Mutations in a nanobody designed against a DUF1694 domain-containing protein from Bacillaceae

Target sequence: MANVNEDIKRVLDAGIHGTPELKPAEKALYLSTFRERVFVALTKRQVAQQAVYKEVKQELKGIRNGILFLNGDLPYSMLSKYIKEASKVSLSFEIVNDKETDTPLGLVLASKQDAVEREEIFVHDDFFQLD

Starting nanobody (VHH), numbered sequentially along the chain: EVQLVESGGGLVQPGGSLRLSCAASGFAILAHRMYWVRQAPGKGLEWVSEIGPLEGSIKYADSVEGRFTISRDNAKNTLYLQMNSLRPEDTAVYYCAKGKKGSRGGLSGIESRGQGTLVTVSS

A model of the two together, with the target as the first chain:
């Protein structure tokens, strides 16, 4: 179980054929999108840091048909710096609220429609916590 | 309808091993903090282990760390507890549980649980 991204992708693919609860769960966990569309994701703790993550800035420079999803459980003051970055490249954003699922993700930058199938979508630093 | 069904309990000798299973339906275990708790005869509930959503943090009670392993098979929507080096004091009914949104863990974080499976460790 060393590659959590690969295991999650395999599980979500299997949900099409056997476990109907997995499709709604995937969208809830990835802030309204599917894992396969994700360019980069940050945990809530990473979004809470003062600085905008360079990995997000770098992806924003190259994205054509993307959208920025932000976790509505976080105060707007923590989200606004990322909204400004999306605005600089005219990229749409959405603040996502979910009453049931406690996703650890604070930000998901994704394609609107294309599978990009990134092997690694997380930033592994001192603030990376999936809880 | 949320359901949790534990199985795999039984009688084992000290030093033995068991694997408990918890089949979940009505929700995806991948999207929730999941727990194992136990209740020894005549005692209150004891938190044993938990695993966060998206394969988040895994934690164990000091009394079981190094001997028990929590895991899940998200495709089968099933939570597991591998129990090795079992001791008589591990004798209890073991429950699988689903966590509340926003909880930080521990017993207060539990929203629902199954009916339990009995583990008896006796020489």
């Amino acid at each position: 179980m060393a590659n959590v991204n690969e295991d999650i992708k395999r599980v979500l693919d299997a949900g099409i054929h056997g476990t109907p609860e997995l499709k709604p769960a995937e969208k809830a966990l990835y802030l309204s999108t599917f894992r396969e569309r994700v360019f980069v994701a940050l945990t809530k703790r990473q979004v809470a840091q003062q600085a905008v993550y360079k990995e997000v800035k770098q992806e924003l420079k190259g994205i054509r048909n993307g959208i920025l999803f932000l976790n509505g459980d976080l105060p707007y003051s923590m989200l606004s710096k990322y909204i400004k970055e999306a605005s600089k490249v005219s990229l749409s954003f959405e603040i996502v609220n979910d009453k049931e699922t406690d996703t650890p993700l604070g930000l998901v930058l994704a394609s609107k429609q294309d599978a990009v199938e990134r092997e690694e979508i997380f930033v592994h630093d001192d603030f990376f916590q999936l809880d | 309808e949320v359901q949790l069904v534990e199985s795999g309990g039984g009688l084992v000798q000290p030093g033995g091993s068991l694997r408990l299973s918890c089949a979940a339906s009505g929700f995806a275990i991948l999207a929730h903090r999941m727990y194992w708790v136990r209740q020894a005869p005549g005692k209150g509930l004891e938190w044993v282990s938990e695993i966060g959503p998206l394969e988040g943090s895994i934690k164990y009670a000091d009394s079981v760390e190094g001997r028990f392993t929590i895991s899940r098979d998200n495709a089968k929507n099933t939570l597991y507890l591998q129990m090795n080096s079992l001791r008589p004091e591990d004798t209890a009914v073991y429950y699988c549980a689903k966590g509340k949104k926003g909880s930080r863990g521990g017993l207060s974080g539990i929203e629902s649980r199954g009916q339990g499976t009995l583990v008896t460790v006796s020489s």

All structures and outcomes below are computational predictions, and none has been tested experimentally.

Round 1. The mutation F27R replaced a phenylalanine in the binder's CDR1 that only grazed target E21. With F27R included, the binder was predicted to underperform the starting design, which remained the running best. The variant could not be placed confidently on the target. So marginal a contact does not explain the loss, but the phenylalanine may have supported the loop in a way that a charged side chain could not.

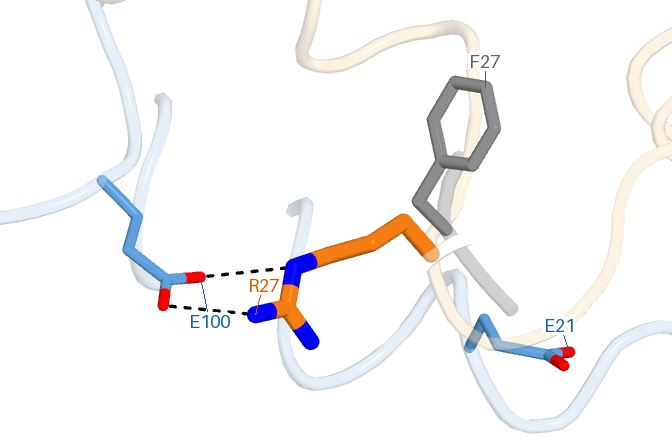
F27R near target E21 and E100, with the old side chain in gray, the new one in orange and target residues in blue. These views use one predicted model apiece and draw its polar contacts as dashes; some don't hold up in repeat predictions, and the text doesn't count them.

Round 2. G102I added a branched side chain in CDR3, where the glycine backbone had hydrogen-bonded to target D102. The model expected binding to fall, and the mutation was dropped. No reliable binding geometry emerged. Isoleucine may have crowded this close approach or disfavored a backbone conformation available to glycine.

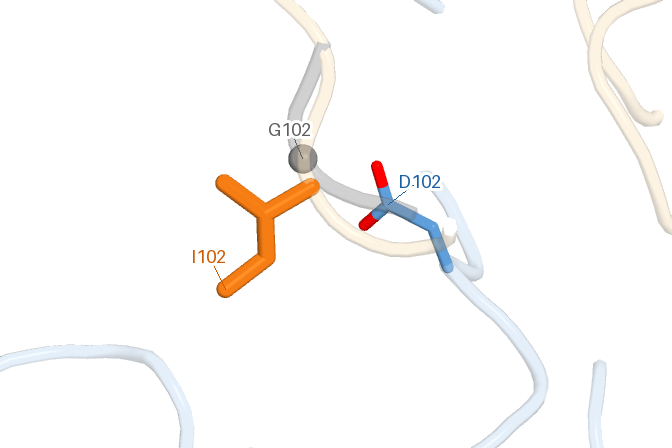
G102I in the binder, beside target D102.

Round 3. F27Y and P53L were made together. Binder F27 had brushed target E21, while P53, in CDR2, had rested against target P104. In this variant the predicted interaction was weakened, and neither mutation was kept. The modelled complex was too uncertain to give new contacts, and the round could not separate the added hydroxyl from the loss of the proline ring.

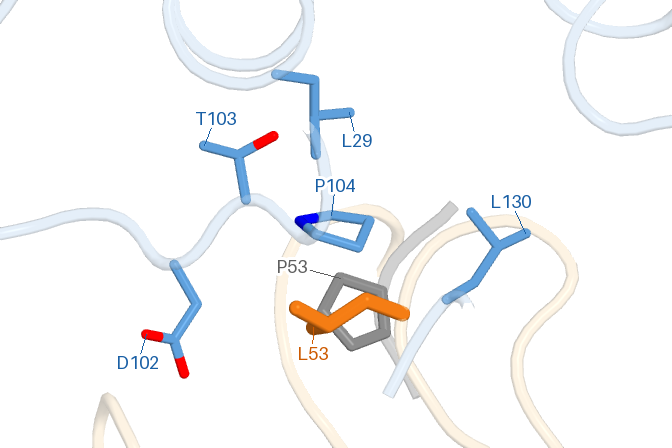
P53L with target L29, D102, T103, P104 and L130.

Round 4. S103R lengthened a CDR3 residue that had made only glancing contact with target D102. With the arginine present, the binder's hold was expected to stay about the same, and the starting design was retained. R103 found no consistent partner on the target, suggesting that a positive charge near an acidic loop is not enough to produce a salt bridge.

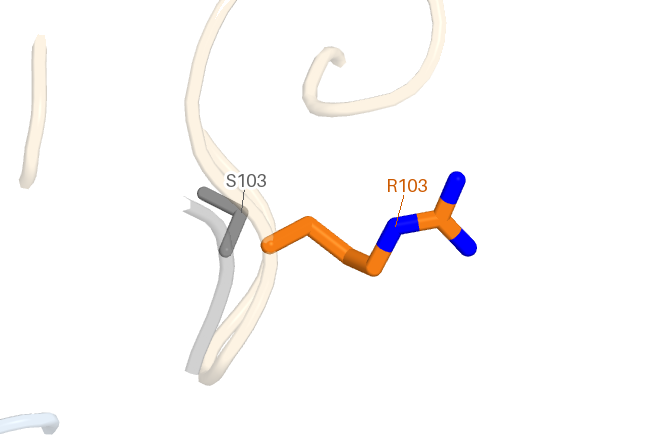
S103R, with no target residue close enough to be drawn.

Round 5. F27V was paired with S57T. Binder F27 had lain just within reach of target E21, and S57, in CDR2, had hydrogen-bonded to and packed against target D131. With both included, the binder was predicted to outbind the running best, and it took that place. V27 still only grazed E21, whereas T57 bonded to D131 through both backbone and side chain. Elsewhere, binder R33 gained a salt bridge to D131, and binder K101 a hydrogen bond to the backbone of target T101. These polar contacts may explain the gain, though neither mutation was tested alone.

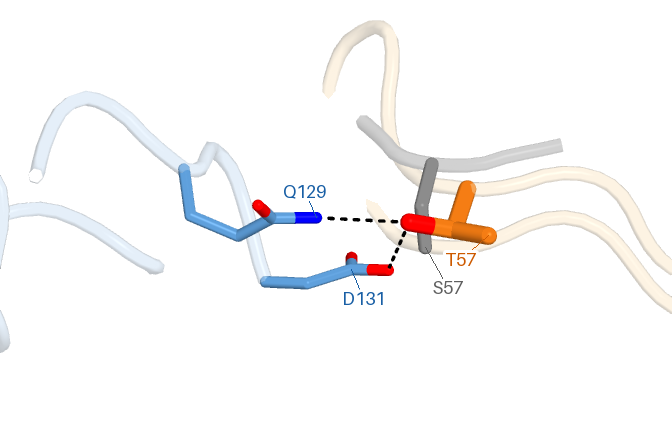
S57T beside target Q129 and D131.

Round 6. A31G removed a CDR1 methyl group that had sat against L29, in a target helix. The model expected binding to fall sharply, and alanine was kept. The variant had no dependable placement. Alanine probably supplied a small, close-fitting nonpolar contact, and glycine may also have made the loop more flexible.

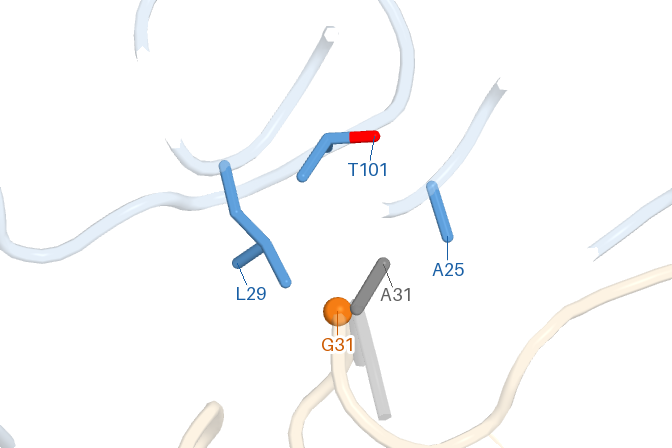
A31G with target A25, L29 and T101.

Round 7. P53G replaced the CDR2 proline, which in the running best lightly touched target D102, P104, L130 and D131. In the P53G variant the computed interaction was greatly weakened, and the mutation was discarded. No confident complex was obtained. Because the original contacts were so light, the proline may have mattered mainly for the shape its ring imposed on the loop.

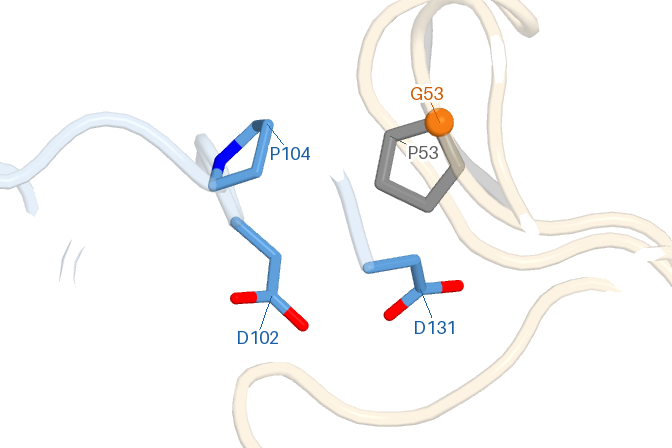
P53G with target D102, P104 and D131.

Round 8. E55L exchanged a CDR2 glutamate that had lain against target D7, another acidic residue. With E55L present, the binder's hold was predicted to tighten greatly, and the variant became the running best. L55 packed against target V4, P104, F122, F128 and Q129 and made a backbone hydrogen bond to Q129. Binder L30 also gained contact with target L22, although hydrogen bonds from binder T57 to target D131 and from binder K101 to target T101 were lost. Leucine probably both relieved a charge repulsion and covered a hydrophobic patch, outweighing those losses.

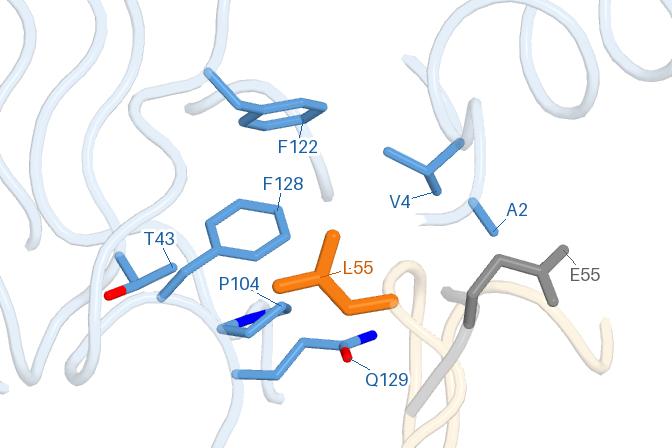
E55L among target residues including V4, P104, F122, F128 and Q129.

Round 9. L54N and L55K changed adjacent CDR2 leucines. L54 had contacted target I8, L29, Y30, P104 and L105, and L55 had contacted target V4, P104, F122, F128 and Q129. With this pair included, the binder was predicted to fall far short of the running best, so both leucines stayed. Its position on the target was uncertain. An amide and a charged amine were probably poor partners for so nonpolar a surface, though their separate effects were not resolved.

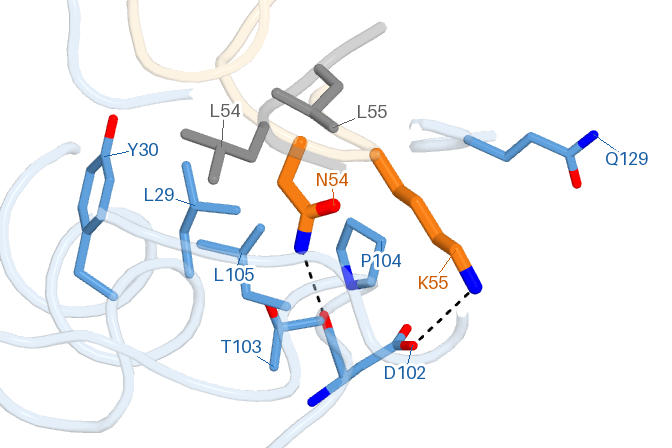
L54N and L55K with target residues including L29, Y30, P104, L105 and Q129.

Round 10. V27F restored the original phenylalanine, and T57V exchanged a hydroxyl for a methyl group. Binder V27 had skimmed target E21, and T57 by now only brushed target Q129, L130 and D131. The model expected binding to rise, and both mutations were carried forward. V57 packed against Q129 and D131, F27 remained marginal, and binder G26 lost its backbone hydrogen bond to E21. With the threonine's hydrogen bond already gone, valine may have suited the site better, but a contribution from F27 could not be excluded.

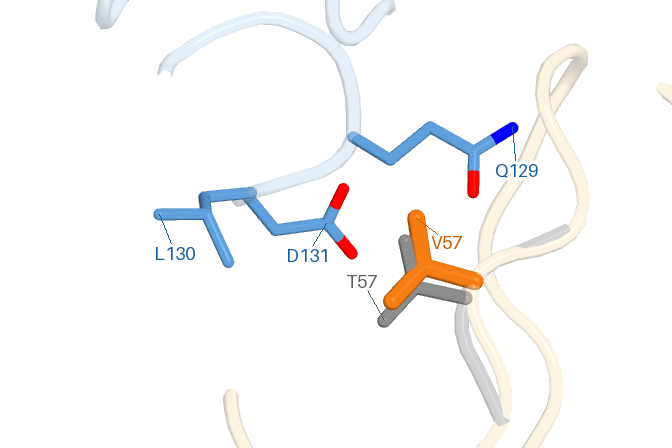
T57V beside target Q129, L130 and D131.

Round 11. R104N replaced a CDR3 arginine that had packed against target D131 and hydrogen-bonded to its backbone, while lying near the like charge of target K44. In this variant the predicted interaction was roughly preserved, and the running best was unchanged. N104 made no lasting target contact, and binder framework residue N77 lost its contact with target T19. Relief of the repulsion may have offset the lost contacts.

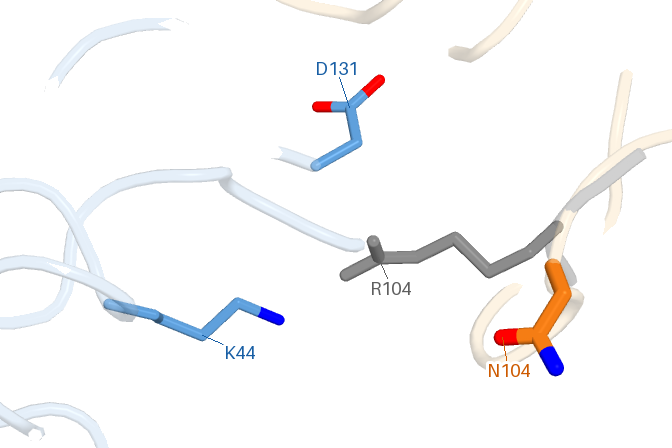
R104N with target K44 and D131.

Round 12. L54W was combined with L55S. Binder L54 had sat among target I8, L29, Y30, P104 and L105, and L55 against target P104, F122 and F128. With both mutations present, the binder's hold was expected to loosen greatly, and they were rejected. W54 contacted target I8, A25, L29 and P104 and hydrogen-bonded to the D102 backbone, while S55 lay against target L130 and D131. Binder G26 regained its bond to target E21, but binder A28 lost target L22, and binder L30 and A31 both lost target L29. The bulky indole may have displaced CDR1 while serine left the target's phenylalanines uncovered.

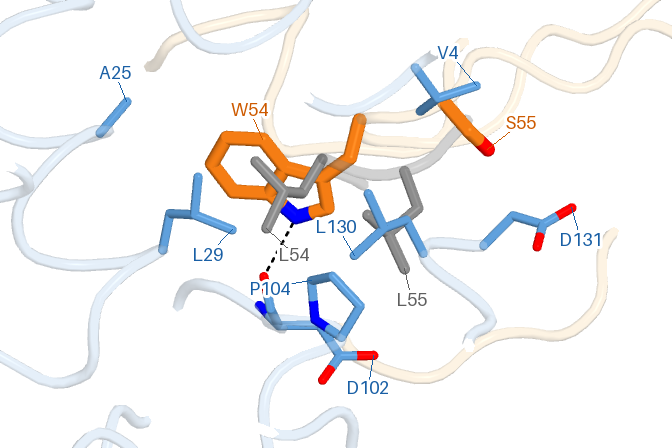
L54W and L55S with target residues including A25, L29, D102, P104, L130 and D131.

Round 13. F27N and L54R altered the binder's light contact with target E21 and its packing against target I8, L29, Y30, P104 and L105, respectively. With these included, the binder was predicted to underperform the running best by a wide margin, and neither was retained. No trustworthy arrangement was found. Burying arginine among nonpolar residues was a plausible cost, although N27 may also have unsettled CDR1.

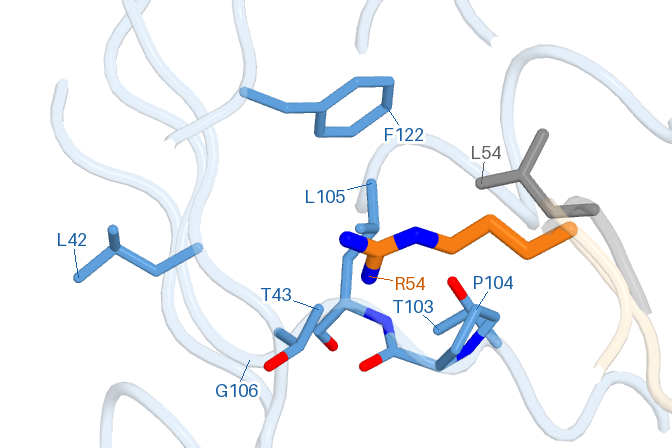
L54R, with the variant laid onto the earlier design's pose, among target residues including L42, T43, P104, L105 and F122.

Round 14. A28I and A31V enlarged two CDR1 alanines. Binder A28 had rested on target E21 and L22, and A31 on target A25 and L29. The model expected binding to fall steeply, and both alanines were kept. New contacts could not be assigned with confidence. One or both branched side chains were probably too large for the space between the loop and the helical target surface.

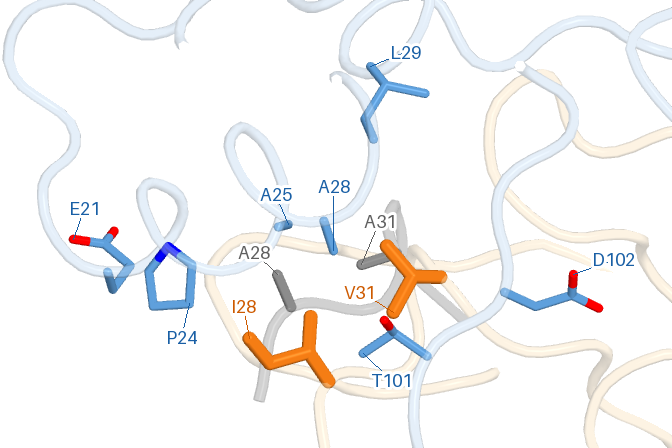
A31V and A28I with target residues including E21, P24, A25 and L29.

Round 15. P53L was made alone, replacing the binder proline that lay against target P104. In this variant the modelled interaction was severely weakened, and proline was retained. The binder had no well-defined position on the target. Since both glycine and leucine fared badly here, the ring's backbone constraint and compact shape seemed more important than hydrophobicity alone.

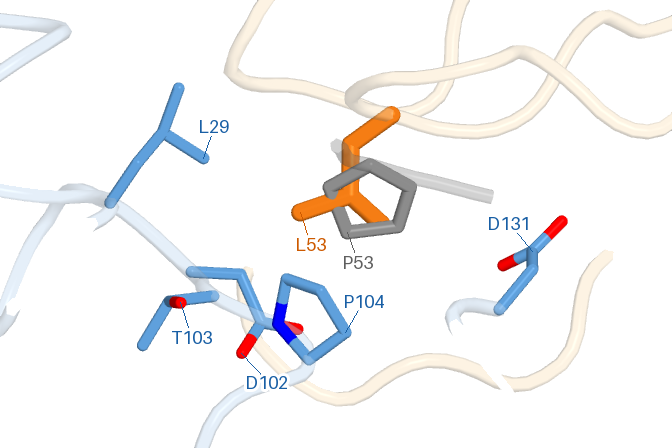
P53L with target L29, D102, T103, P104 and D131.

Round 16. A31V was paired with V57A. Binder A31 had contacted target A25 and L29, and V57 had contacted target Q129 and D131. With the pair present, the binder's hold was predicted to loosen markedly, and the running best stood. The complex was not modelled reliably. A second large loss involving A31V was consistent with a tight size limit at that position, but reduced packing at position 57 could also have contributed.

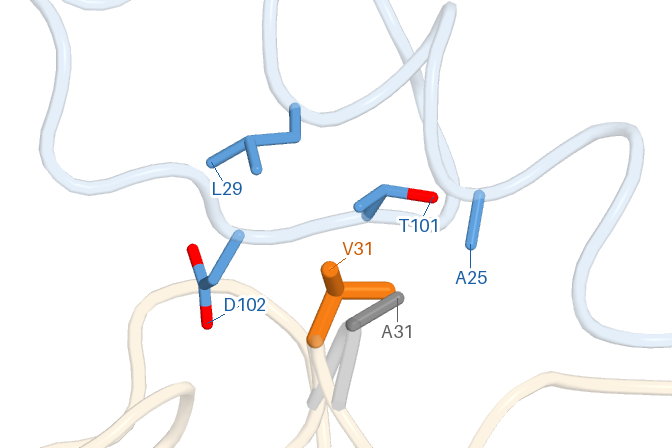
A31V with target A25, L29, T101 and D102.

Round 17. P53H and R104H introduced two histidines. Binder P53 had touched target P104, and binder R104 had engaged target D131 close to target K44. With both included, the binder was expected to trail far behind the running best, and the pair was dropped. No credible bound geometry resulted. Loss of the proline was the likelier cause, given rounds 7 and 15 and the tolerance of R104N, though neither histidine was tested alone.

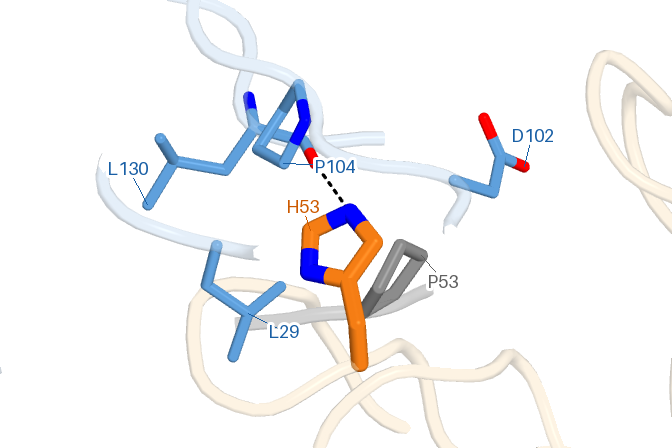
P53H with target L29, D102, P104 and L130.

Round 18. F27K and A28V changed neighboring CDR1 residues, the first having grazed target E21 and the second having packed against target E21 and L22. The model expected binding to fall substantially, and neither mutation was adopted. The placement was too uncertain to reveal new contacts. Lysine may have disturbed the loop, as suggested for arginine in round 1, and valine may have crowded the target helix.

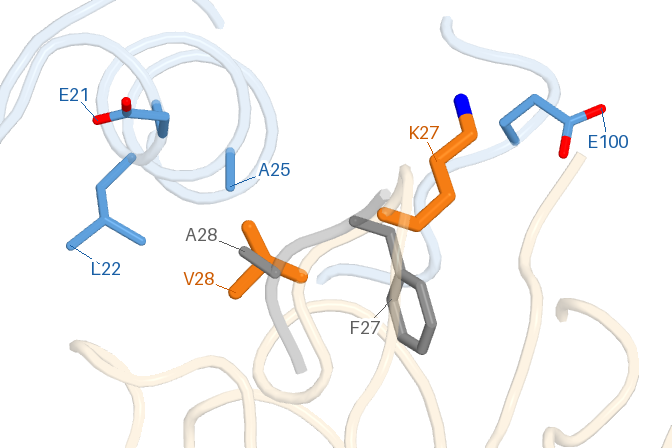
A28V and F27K with target E21, L22, A25 and E100.

The best design overall was that of round 10. It differed from the start only by E55L and S57V, had a confidently modelled interface, and was predicted to bind far better.

Final sequence: EVQLVESGGGLVQPGGSLRLSCAASGFAILAHRMYWVRQAPGKGLEWVSEIGPLLGVIKYADSVEGRFTISRDNAKNTLYLQMNSLRPEDTAVYYCAKGKKGSRGGLSGIESRGQGTLVTVSS

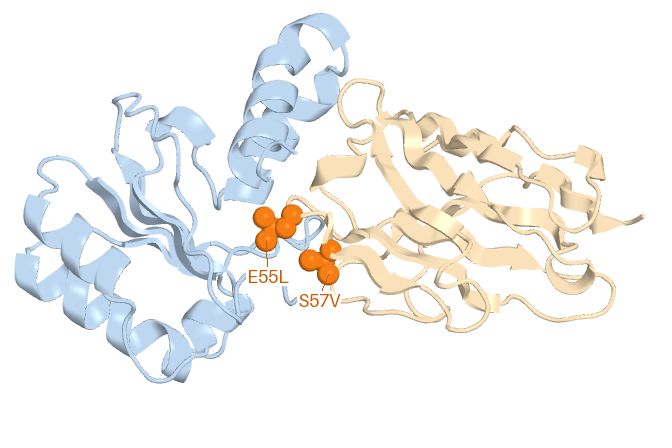
The whole final complex, with the target in pale blue, the binder in pale orange and the side chains that differ from the start as orange spheres.

The predictions favored a binder with a hydrophobic CDR2 gathered around target P104. Binder L54 reached target I8, L29, Y30 and L105, while L55 covered target F122 and F128, and replacing glutamate at 55 gave the only large gain. Paired mutations that put polar, charged or much larger residues in place of these leucines all fared badly. Proline was preferred at binder position 53. Valine suited position 57, against target Q129 and D131, although its effect was never isolated.

In CDR1, the predictions favored alanine at 28 and 31, which together with L30 fitted against target E21, L22, A25 and L29. Glycine at 31 was strongly disfavored, as were variants with branched residues at 28 or 31, though these always carried two mutations. Position 27 accommodated phenylalanine or valine, whereas every variant with a more polar residue there lost ground.

Polar contacts completed the modelled interface, with salt bridges from binder R33 to target D131 and from binder K101 to target D73, neither probed by mutation. Glycine was favored over isoleucine at binder position 102, where the backbone bonded to target D102, while the single mutations at binder positions 103 and 104 made little predicted difference.